# Editing an antibody Fv against a phage protein

The target is a phage protein: MKIKPIASNMTELTVPNAVVLFSYETPVACESNGTYYRTEYKWSQTTTRHINKWLDGVVAEIKPQEFFNNLVGA

The starting Fv, numbered sequentially along each chain: VH: EVQLQQSGPDLVKPGASVKISCKTSGYTFTDYAIHWVKQSHGKSLEWIGGINVLVDRTSYNQKFKDKATMTVDKSSSTGYMELRSLTSEDSAVYYCTRKDFDDYGYLGSIYWGQGTLVTVSS VL: DIQMTQTTSSLSASLGDRVTITCSASQGISNALNWYQQKPDGTVKLLIYYASKLASGVPSRFSGSGSGTDYSLTISNLEPEDIATYYCQQFYKRPWTFGGGTKLEIK

The predicted pose of the binder on its target:
Amino acid sequence: MKIKPIASNMTELTVPNAVVLFSYETPVACESNGTYYRTEYKWSQTTTRHINKWLDGVVAEIKPQEFFNNLVGA
Amino acid sequence: EVQLQQSGPDLVKPGASVKISCKTSGYTFTDYAIHWVKQSHGKSLEWIGGINVLVDRTSYNQKFKDKATMTVDKSSSTGYMELRSLTSEDSAVYYCTRKDFDDYGYLGSIYWGQGTLVTVSS
Amino acid sequence: DIQMTQTTSSLSASLGDRVTITCSASQGISNALNWYQQKPDGTVKLLIYYASKLASGVPSRFSGSGSGTDYSLTISNLEPEDIATYYCQQFYKRPWTFGGGTKLEIK
Repeated sequence: MKIKPIASNMTELTVPNAVVLFSYETPVACESNGTYYRTEYKWSQTTTRHINKWLDGVVAEIKPQEFFNNLVGA
Repeated sequence: EVQLQQSGPDLVKPGASVKISCKTSGYTFTDYAIHWVKQSHGKSLEWIGGINVLVDRTSYNQKFKDKATMTVDKSSSTGYMELRSLTSEDSAVYYCTRKDFDDYGYLGSIYWGQGTLVTVSS
Repeated sequence: DIQMTQTTSSLSASLGDRVTITCSASQGISNALNWYQQKPDGTVKLLIYYASKLASGVPSRFSGSGSGTDYSLTISNLEPEDIATYYCQQFYKRPWTFGGGTKLEIK
């Protein structure tokens, strides 16, 4: 498990099977085995911008927020 | 006034390398990615790849993975692309672009450099 | 890779005409499609993103439409500054790919 600050209120968490983007304290996107995923829940405009900058135009599969919570044991 | 200013045209010999620069201004360099596009004479545009400066992530079109190396220098707000082992098929205009985003990430490249002509001659 | 096809490579039209340029994808791309304009001097400008959304600063005589695999760019009331080559580009799946371009000439 490795924590990497990216920018103000943006953090990457590396777990065994994924790299997870946190916006503030919430897991909101991830990459696993070359596939990108993003939360279907709209937290805020700022969180949306964090996800979009992190994805950089990669089309991500949409998943329920619970999917991301489960990746990080929340 | 976002601007992407590319280095000037280059005439190079086969087998050599060339490094194209893309100096940016008018925005926070680390907030956006730099993408590169090739346009061969009489042909369409091809996406080479991009570097997401915010997260230090590089993505290549597999076609160009062994040809191009993209880097950035954050202190000068400049992106670079090096093309190696040049052949006549690498003769083209190369563009750098900055991709922008709406709330859903659905936005194209609004800002383009002026292009850099690379000519490979024997 | 997703192949983008613009079957019309060159098009002639008169000033004031309504012009439609088409683009098709080798698979559905869910409106993840942009239209770019390249002027004869090489300058490239985003016109339309996400199939139908007008980019900032682009005149309203430009519009985009389509869905699935079939998309189009329409220019109403053609003006001299519209002499250019027009490219569609999908961003549904990397590598991002462009159509072959449609060169618009004023006759």

All structures and binding effects here are computed estimates that only experiments could confirm.

## Variant 1

Heavy-chain K99G removes a lysine resting on target Gly57, and light-chain F91W enlarges a ring that grazes target Gly57 and Val59. After these edits, the binder shows a large predicted gain in affinity over the starting design and becomes the running best.

Light-chain Trp91 packs against target Val59, while heavy-chain Tyr106 settles onto target Asp56 and Gly57. The larger ring may fill a gap and glycine may give the loop room, but their effects cannot be separated.

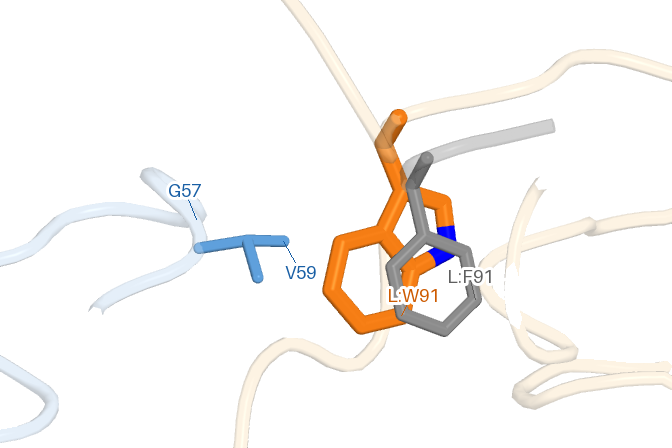
Light-chain F91W, with the old side chain gray and the new one orange, beside target Gly57 and Val59 in blue. In every panel, a dashed line is a polar contact in that particular model; the text counts only contacts that most of the models share.

## Variant 2

Heavy-chain Y106F/S109L removes the hydroxyl from the ring on target Asp56 and Gly57 and replaces a serine lacking stable target contact. With these edits, the complex is predicted to form about as readily, so the running best stays.

Heavy-chain Phe106 keeps only target Gly57, while heavy-chain Phe101 picks up target Asp56, possibly compensating.

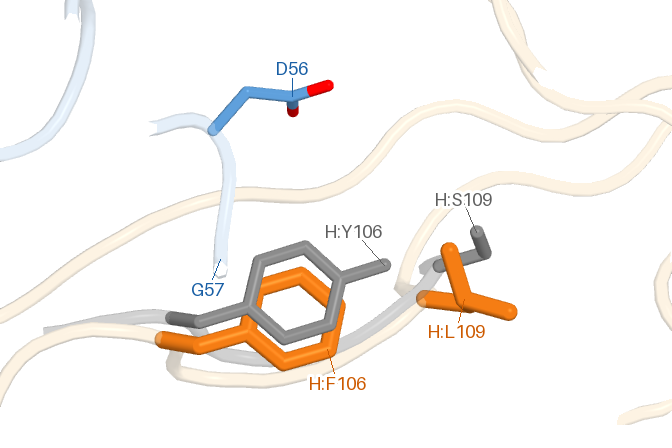
Heavy-chain Y106F/S109L with target Asp56 and Gly57.

## Variant 3

Heavy-chain Y106F/I110A makes the same ring edit and shortens an isoleucine with no lasting target contact. If it is made, modelled binding is severely compromised.

Heavy-chain Phe106 keeps both contacts, but light-chain Trp91 and Tyr92 lose target Val59. Since Y106F is tolerated in variant 2, heavy-chain Ile110 may support the loops from behind.

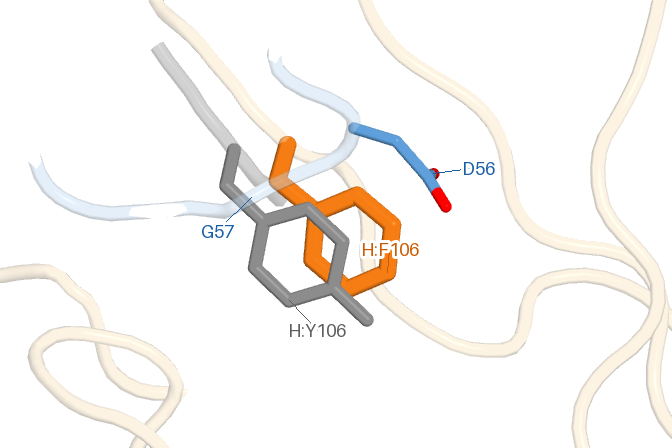
Heavy-chain Y106F with target Asp56 and Gly57.

## Variant 4

Heavy-chain D31N/Y106S neutralizes an aspartate salt-bridged to target Lys53 and removes the ring on target Asp56 and Gly57. After these edits, predicted affinity falls far below that of the running best.

Both new residues only skim the target, and heavy-chain Leu54 and Val55 lose target Met10 and Ile6, respectively. Giving up charge pairing and packing together probably loosens the interface.

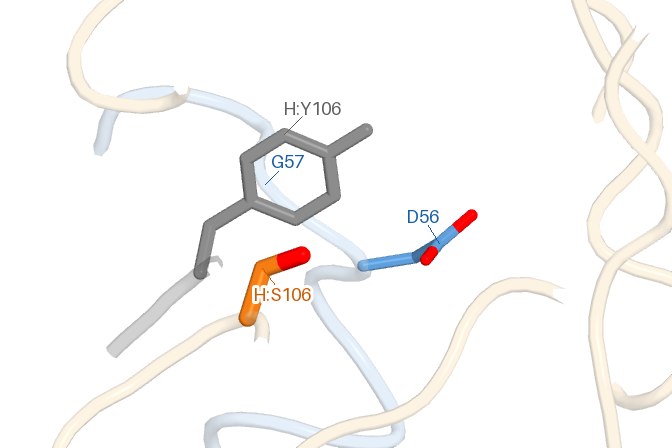
Heavy-chain Y106S with target Asp56 and Gly57.

## Variant 5

Heavy-chain G99E/Y104F alters residues that lightly touch target Asp56 and Asn52, respectively. If the binder undergoes these edits, its complex is expected to form less readily.

Both contacts stay faint, and the salt bridge from heavy-chain Asp31 to target Lys53 disappears. Placing glutamate near the acidic target Asp56 may cause repulsion.

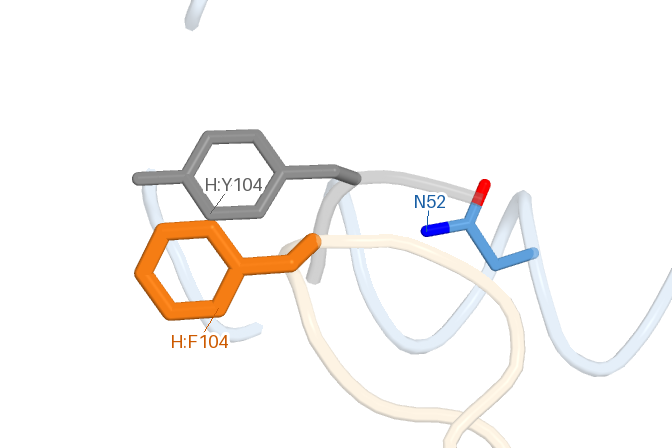
Heavy-chain Y104F with target Asn52.

## Variant 6

Heavy-chain R57L replaces an arginine that hydrogen-bonds to target Tyr36 and the Trp54 backbone, while light-chain Y92M replaces a tyrosine against target Val59. With both made, predicted binding is compromised.

Light-chain Met92 preserves the packing, but heavy-chain Leu57 merely brushes target Tyr36. Leucine's side chain cannot form hydrogen bonds, which likely explains the loss.

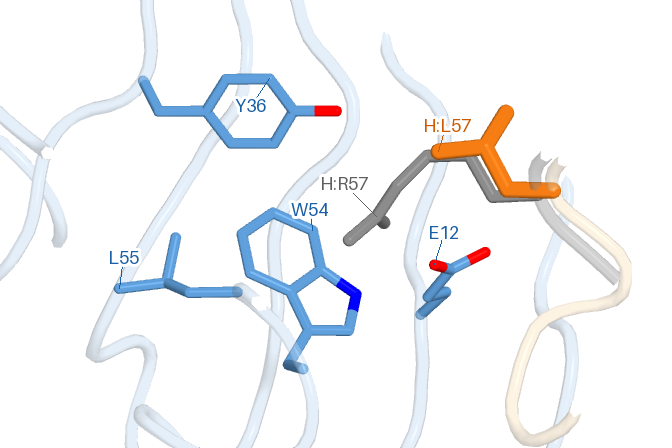
Heavy-chain R57L with target Glu12, Tyr36, Trp54 and Leu55.

## Variant 7

Heavy-chain L54H/R57M changes the leucine nestled against target Ile6, Met10 and Lys53, along with that same hydrogen-bonding arginine. After these edits, the binder shows a large computed loss in affinity relative to the running best.

The modelled complex is too uncertain to assign contacts. Plausibly, polar histidine suits the greasy patch poorly and methionine cannot replace arginine's bonds.

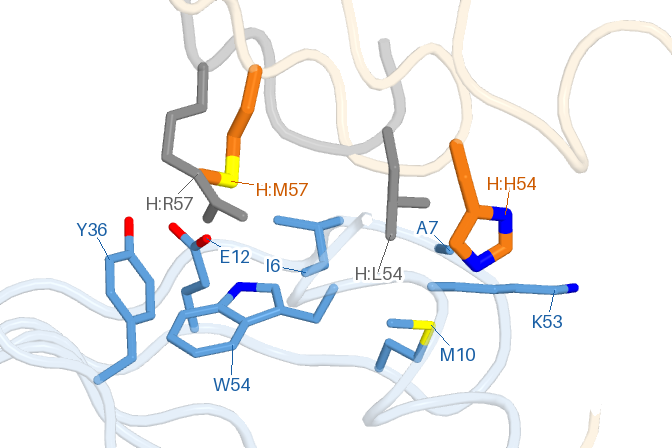
Heavy-chain L54H/R57M with target residues including Ile6, Met10, Tyr36, Lys53 and Trp54.

## Variant 8

Heavy-chain D102T/Y106H replaces an aspartate whose backbone bonds to target Asn52, and the tyrosine on target Asp56 and Gly57. If the binder takes these edits, the complex is predicted to form far less readily.

The backbone bond survives, but heavy-chain His106 keeps only target Gly57, and light-chain Tyr92 leaves target Val59. These modest changes do not fully explain so large a drop.

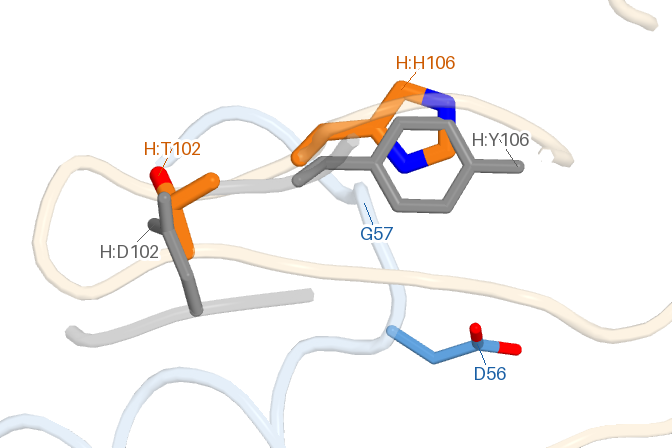
Heavy-chain D102T/Y106H with target Asp56 and Gly57.

## Variant 9

Heavy-chain Y106F, on target Asp56 and Gly57, is paired with light-chain A32Y, at an alanine without stable target contact. If both are made, predicted binding improves, and this becomes the running best.

Heavy-chain Phe106 retains both contacts, and light-chain Tyr32 reaches target Val59 as light-chain Tyr92 withdraws. An aromatic face suits valine's methyl groups and may supply the gain, though neither edit is tested alone.

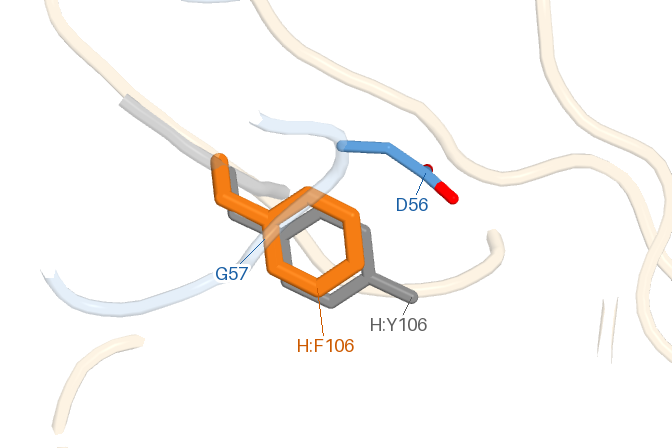
Heavy-chain Y106F with target Asp56 and Gly57.

## Variant 10

Heavy-chain V55K replaces a valine that touches target Ile6 and bonds through its backbone to target Lys4. Light-chain Y32D removes the ring on target Val59. After both edits, predicted affinity drops far below that of the running best.

Heavy-chain Lys55 keeps the backbone bond but trades target Ile6 for packing and a hydrogen bond with target Trp54. Light-chain Asp32 scarcely reaches target Val59. Charges beside these nonpolar surfaces may be costly to strip of water.

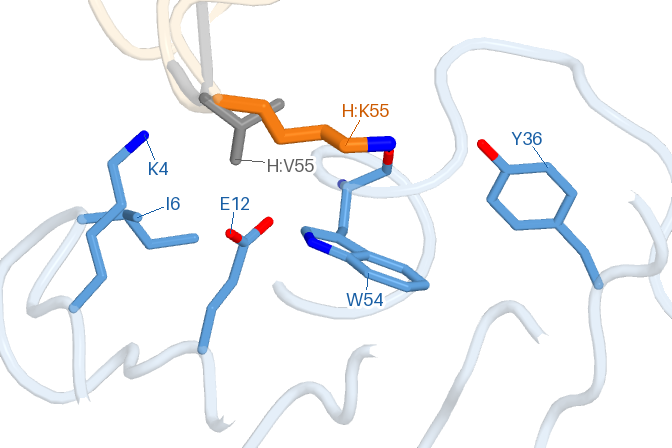
Heavy-chain V55K with target Lys4, Ile6, Glu12, Tyr36 and Trp54.

## Variant 11

Heavy-chain F106H changes the ring on target Asp56 and Gly57, and light-chain W91L removes the one on target Gly57 and Val59. With these edits, the complex is expected to form about as readily, and neither is kept.

Both positions lose their packing, but heavy-chain Leu107 moves onto target Gly57 and light-chain Tyr92 returns to target Val59. Neighbors apparently cover the vacated surface.

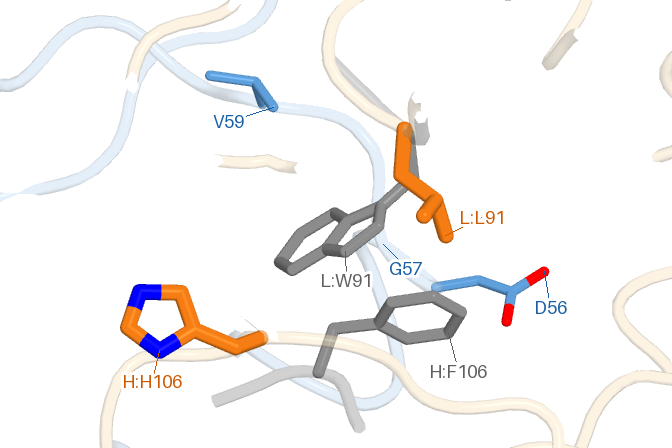
Light-chain W91L and heavy-chain F106H with target Asp56, Gly57 and Val59.

## Variant 12

Heavy-chain D31E/L107I lengthens the acid salt-bridged to target Lys53 and reshapes a leucine with no persistent target contact. If it is made, modelled binding improves, and both edits join the running best.

Heavy-chain Glu31 exchanges the salt bridge for a hydrogen bond from its backbone to target Lys53, and the heavy-chain Tyr104 backbone bonds to target Asn52. Heavy-chain Ile107 gains no contact, so better seating of the loops is a possible explanation.

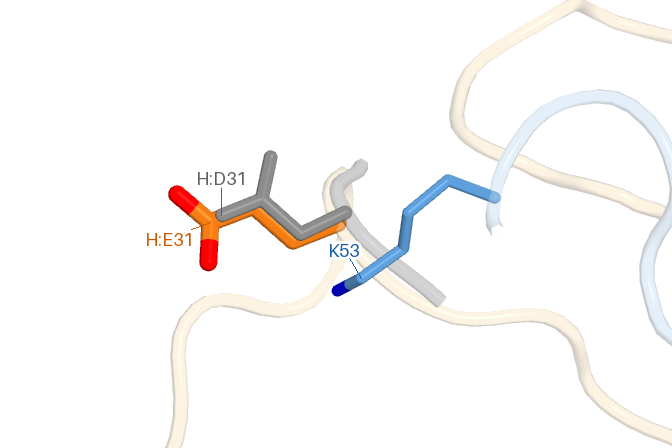
Heavy-chain D31E with target Lys53.

## Variant 13

Heavy-chain L54F enlarges the leucine on target Ile6, Met10 and Lys53, while light-chain Y92P replaces a tyrosine grazing target Val59. After these edits, the binder shows a large predicted loss in affinity relative to the running best.

Heavy-chain Phe54 adds target Ala7 and light-chain Pro92 packs against target Val59, but heavy-chain Ala33 loses target Asp56. Added contact need not mean better fit: the ring may crowd the patch, or proline may strain its loop.

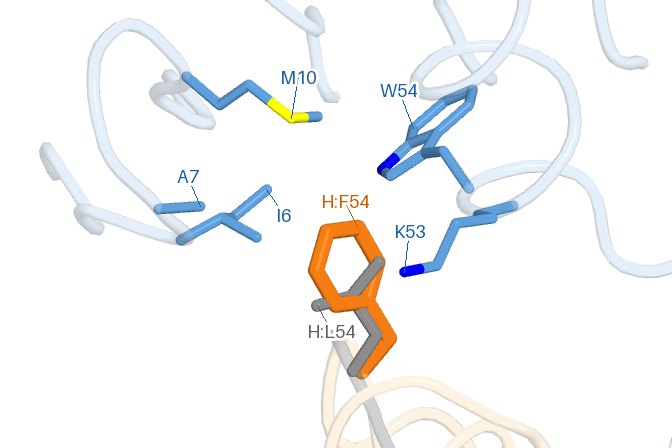
Heavy-chain L54F with target Ile6, Ala7, Met10, Lys53 and Trp54.

## Variant 14

Heavy-chain E31F/L54I replaces the glutamate bonded through its backbone to target Lys53, and that same leucine. If the binder undergoes these edits, its complex is predicted to form less readily.

Heavy-chain Phe31 keeps the backbone bond, but heavy-chain Ile54 loses target Ile6. Isoleucine's earlier branching may fit less well, and removing an acid near the target lysine could also matter.

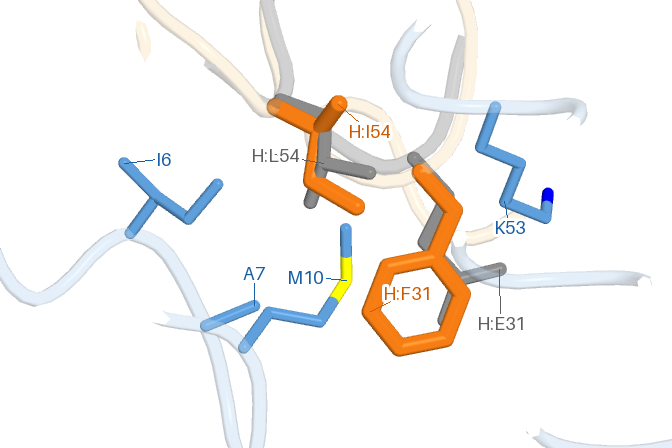
Heavy-chain E31F/L54I with target Ile6, Ala7, Met10 and Lys53.

## Variant 15

Heavy-chain N52S/F101W shortens an asparagine bonded to the target backbone at Lys53 and Trp54, and enlarges a ring on target Asn52 and Lys53. With both edits made, computed binding is compromised.

Heavy-chain Trp101 reaches target Arg49, which also forms a salt bridge with heavy-chain Asp103. However, heavy-chain Ser52 disengages and nearby packing on target Met10 and Trp54 is lost, apparently outweighing those additions.

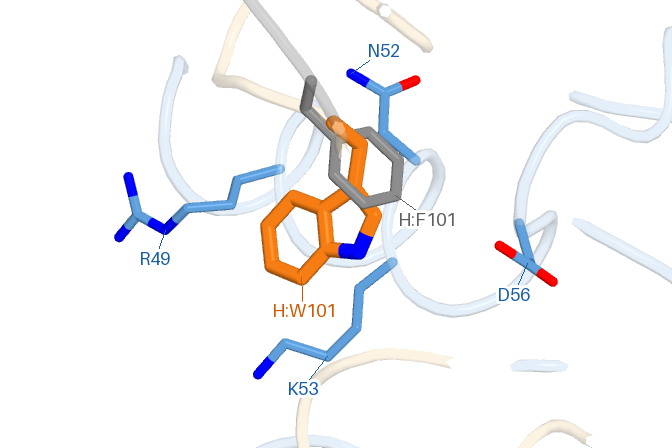
Heavy-chain F101W with target Arg49, Asn52, Lys53 and Asp56.

## Variant 16

Heavy-chain N52T/R57N replaces that asparagine and the arginine bonded to the target Trp54 backbone. After these edits, expected affinity is far lower than that of the running best.

Heavy-chain Thr52 only skims target Lys53 and Asp56, and heavy-chain Asn57 holds no stable contact. Both remain polar but are probably too short to bond with the target backbone.

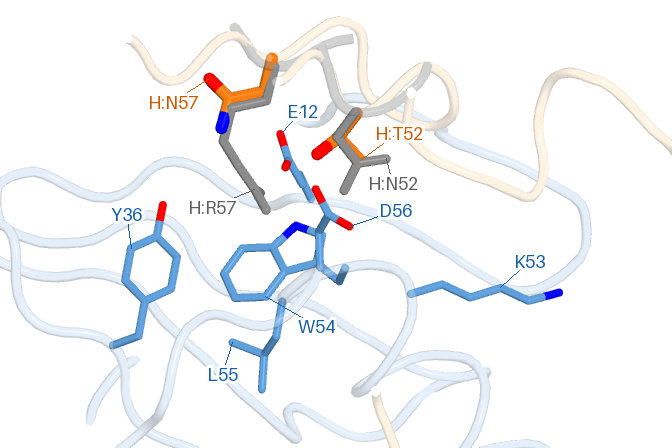
Heavy-chain N52T/R57N with target residues including Lys53, Trp54 and Asp56.

## Variant 17

Light-chain W91F/W96Y shrinks two rings on target Gly57, the first of which also covers target Val59. If the binder takes these edits, the complex is predicted to form far less readily.

Light-chain Phe91 makes only glancing contact, and light-chain Tyr96 swaps packing for a hydrogen bond to the target Gly57 backbone. That bond seemingly cannot make up for the lost aromatic cover.

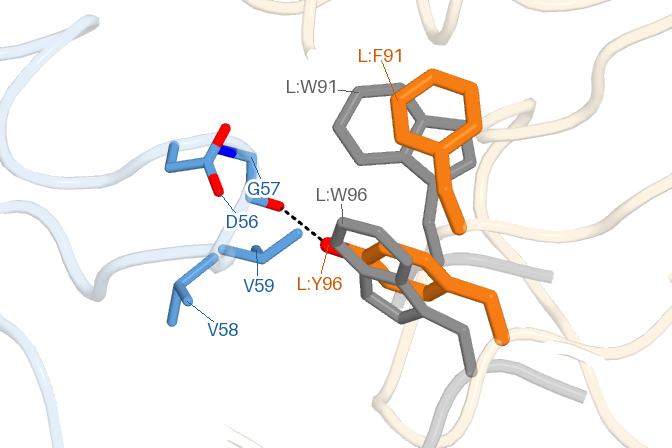
Light-chain W91F/W96Y with target Asp56, Gly57, Val58 and Val59.

## Variant 18

Heavy-chain D103S replaces an aspartate brushing target Gln45, and light-chain Y32P removes a ring on target Val59. If both are made, predicted binding is essentially untouched, and the running best stands.

Heavy-chain Ser103 has no lasting contact, and light-chain Pro32 hardly reaches target Val59. Light-chain Trp91 still covers that valine, which may make the tyrosine dispensable here.

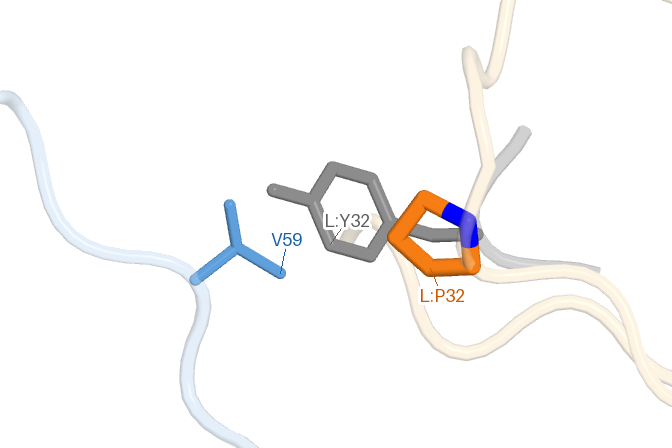
Light-chain Y32P with target Val59.

## What this target wants from a binder

The overall best is variant 12, with heavy-chain D31E/K99G/Y106F/L107I and light-chain A32Y/F91W. Its interface is confidently modelled, and it is predicted to bind far better than the starting design.

Its sequence: VH: EVQLQQSGPDLVKPGASVKISCKTSGYTFTEYAIHWVKQSHGKSLEWIGGINVLVDRTSYNQKFKDKATMTVDKSSSTGYMELRSLTSEDSAVYYCTRGDFDDYGFIGSIYWGQGTLVTVSS VL: DIQMTQTTSSLSASLGDRVTITCSASQGISNYLNWYQQKPDGTVKLLIYYASKLASGVPSRFSGSGSGTDYSLTISNLEPEDIATYYCQQWYKRPWTFGGGTKLEIK

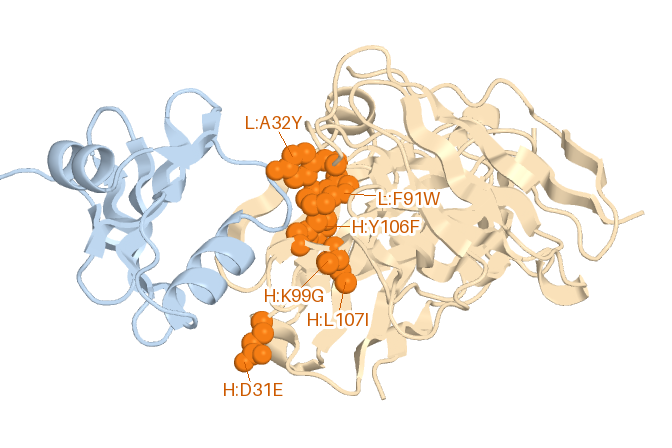
The final complex, with the target pale blue, the binder pale orange and side chains that differ from the start as orange spheres.

The predictions favor polar side chains long enough to reach the target backbone at Lys53 and Trp54, as heavy-chain Asn52 and Arg57 do. Beside them, the target's Ile6 and Met10 patch prefers the moderately sized aliphatic heavy-chain Leu54 and Val55. Heavy-chain Phe101 lies on target Asn52 and Lys53, and an acid at heavy-chain position 31 appears helpful even without a salt bridge. Heavy-chain His35 and light-chain Arg94 give target Asp56 polar partners, though neither is varied.

Over the target loop from Asp56 to Val59, the predictions favor broad aromatic cover from light-chain Trp91 and Trp96 and heavy-chain Phe106, with a small residue at heavy-chain position 99. Some of this cover, including light-chain Tyr32, seems replaceable when neighbors take over.

The predictions disfavor shortening the backbone-binding side chains, reshaping heavy-chain Leu54, trimming heavy-chain Ile110, and placing charges against nonpolar patches or an acid near target Asp56. Because every variant pairs two edits, these preferences for individual positions remain inferences.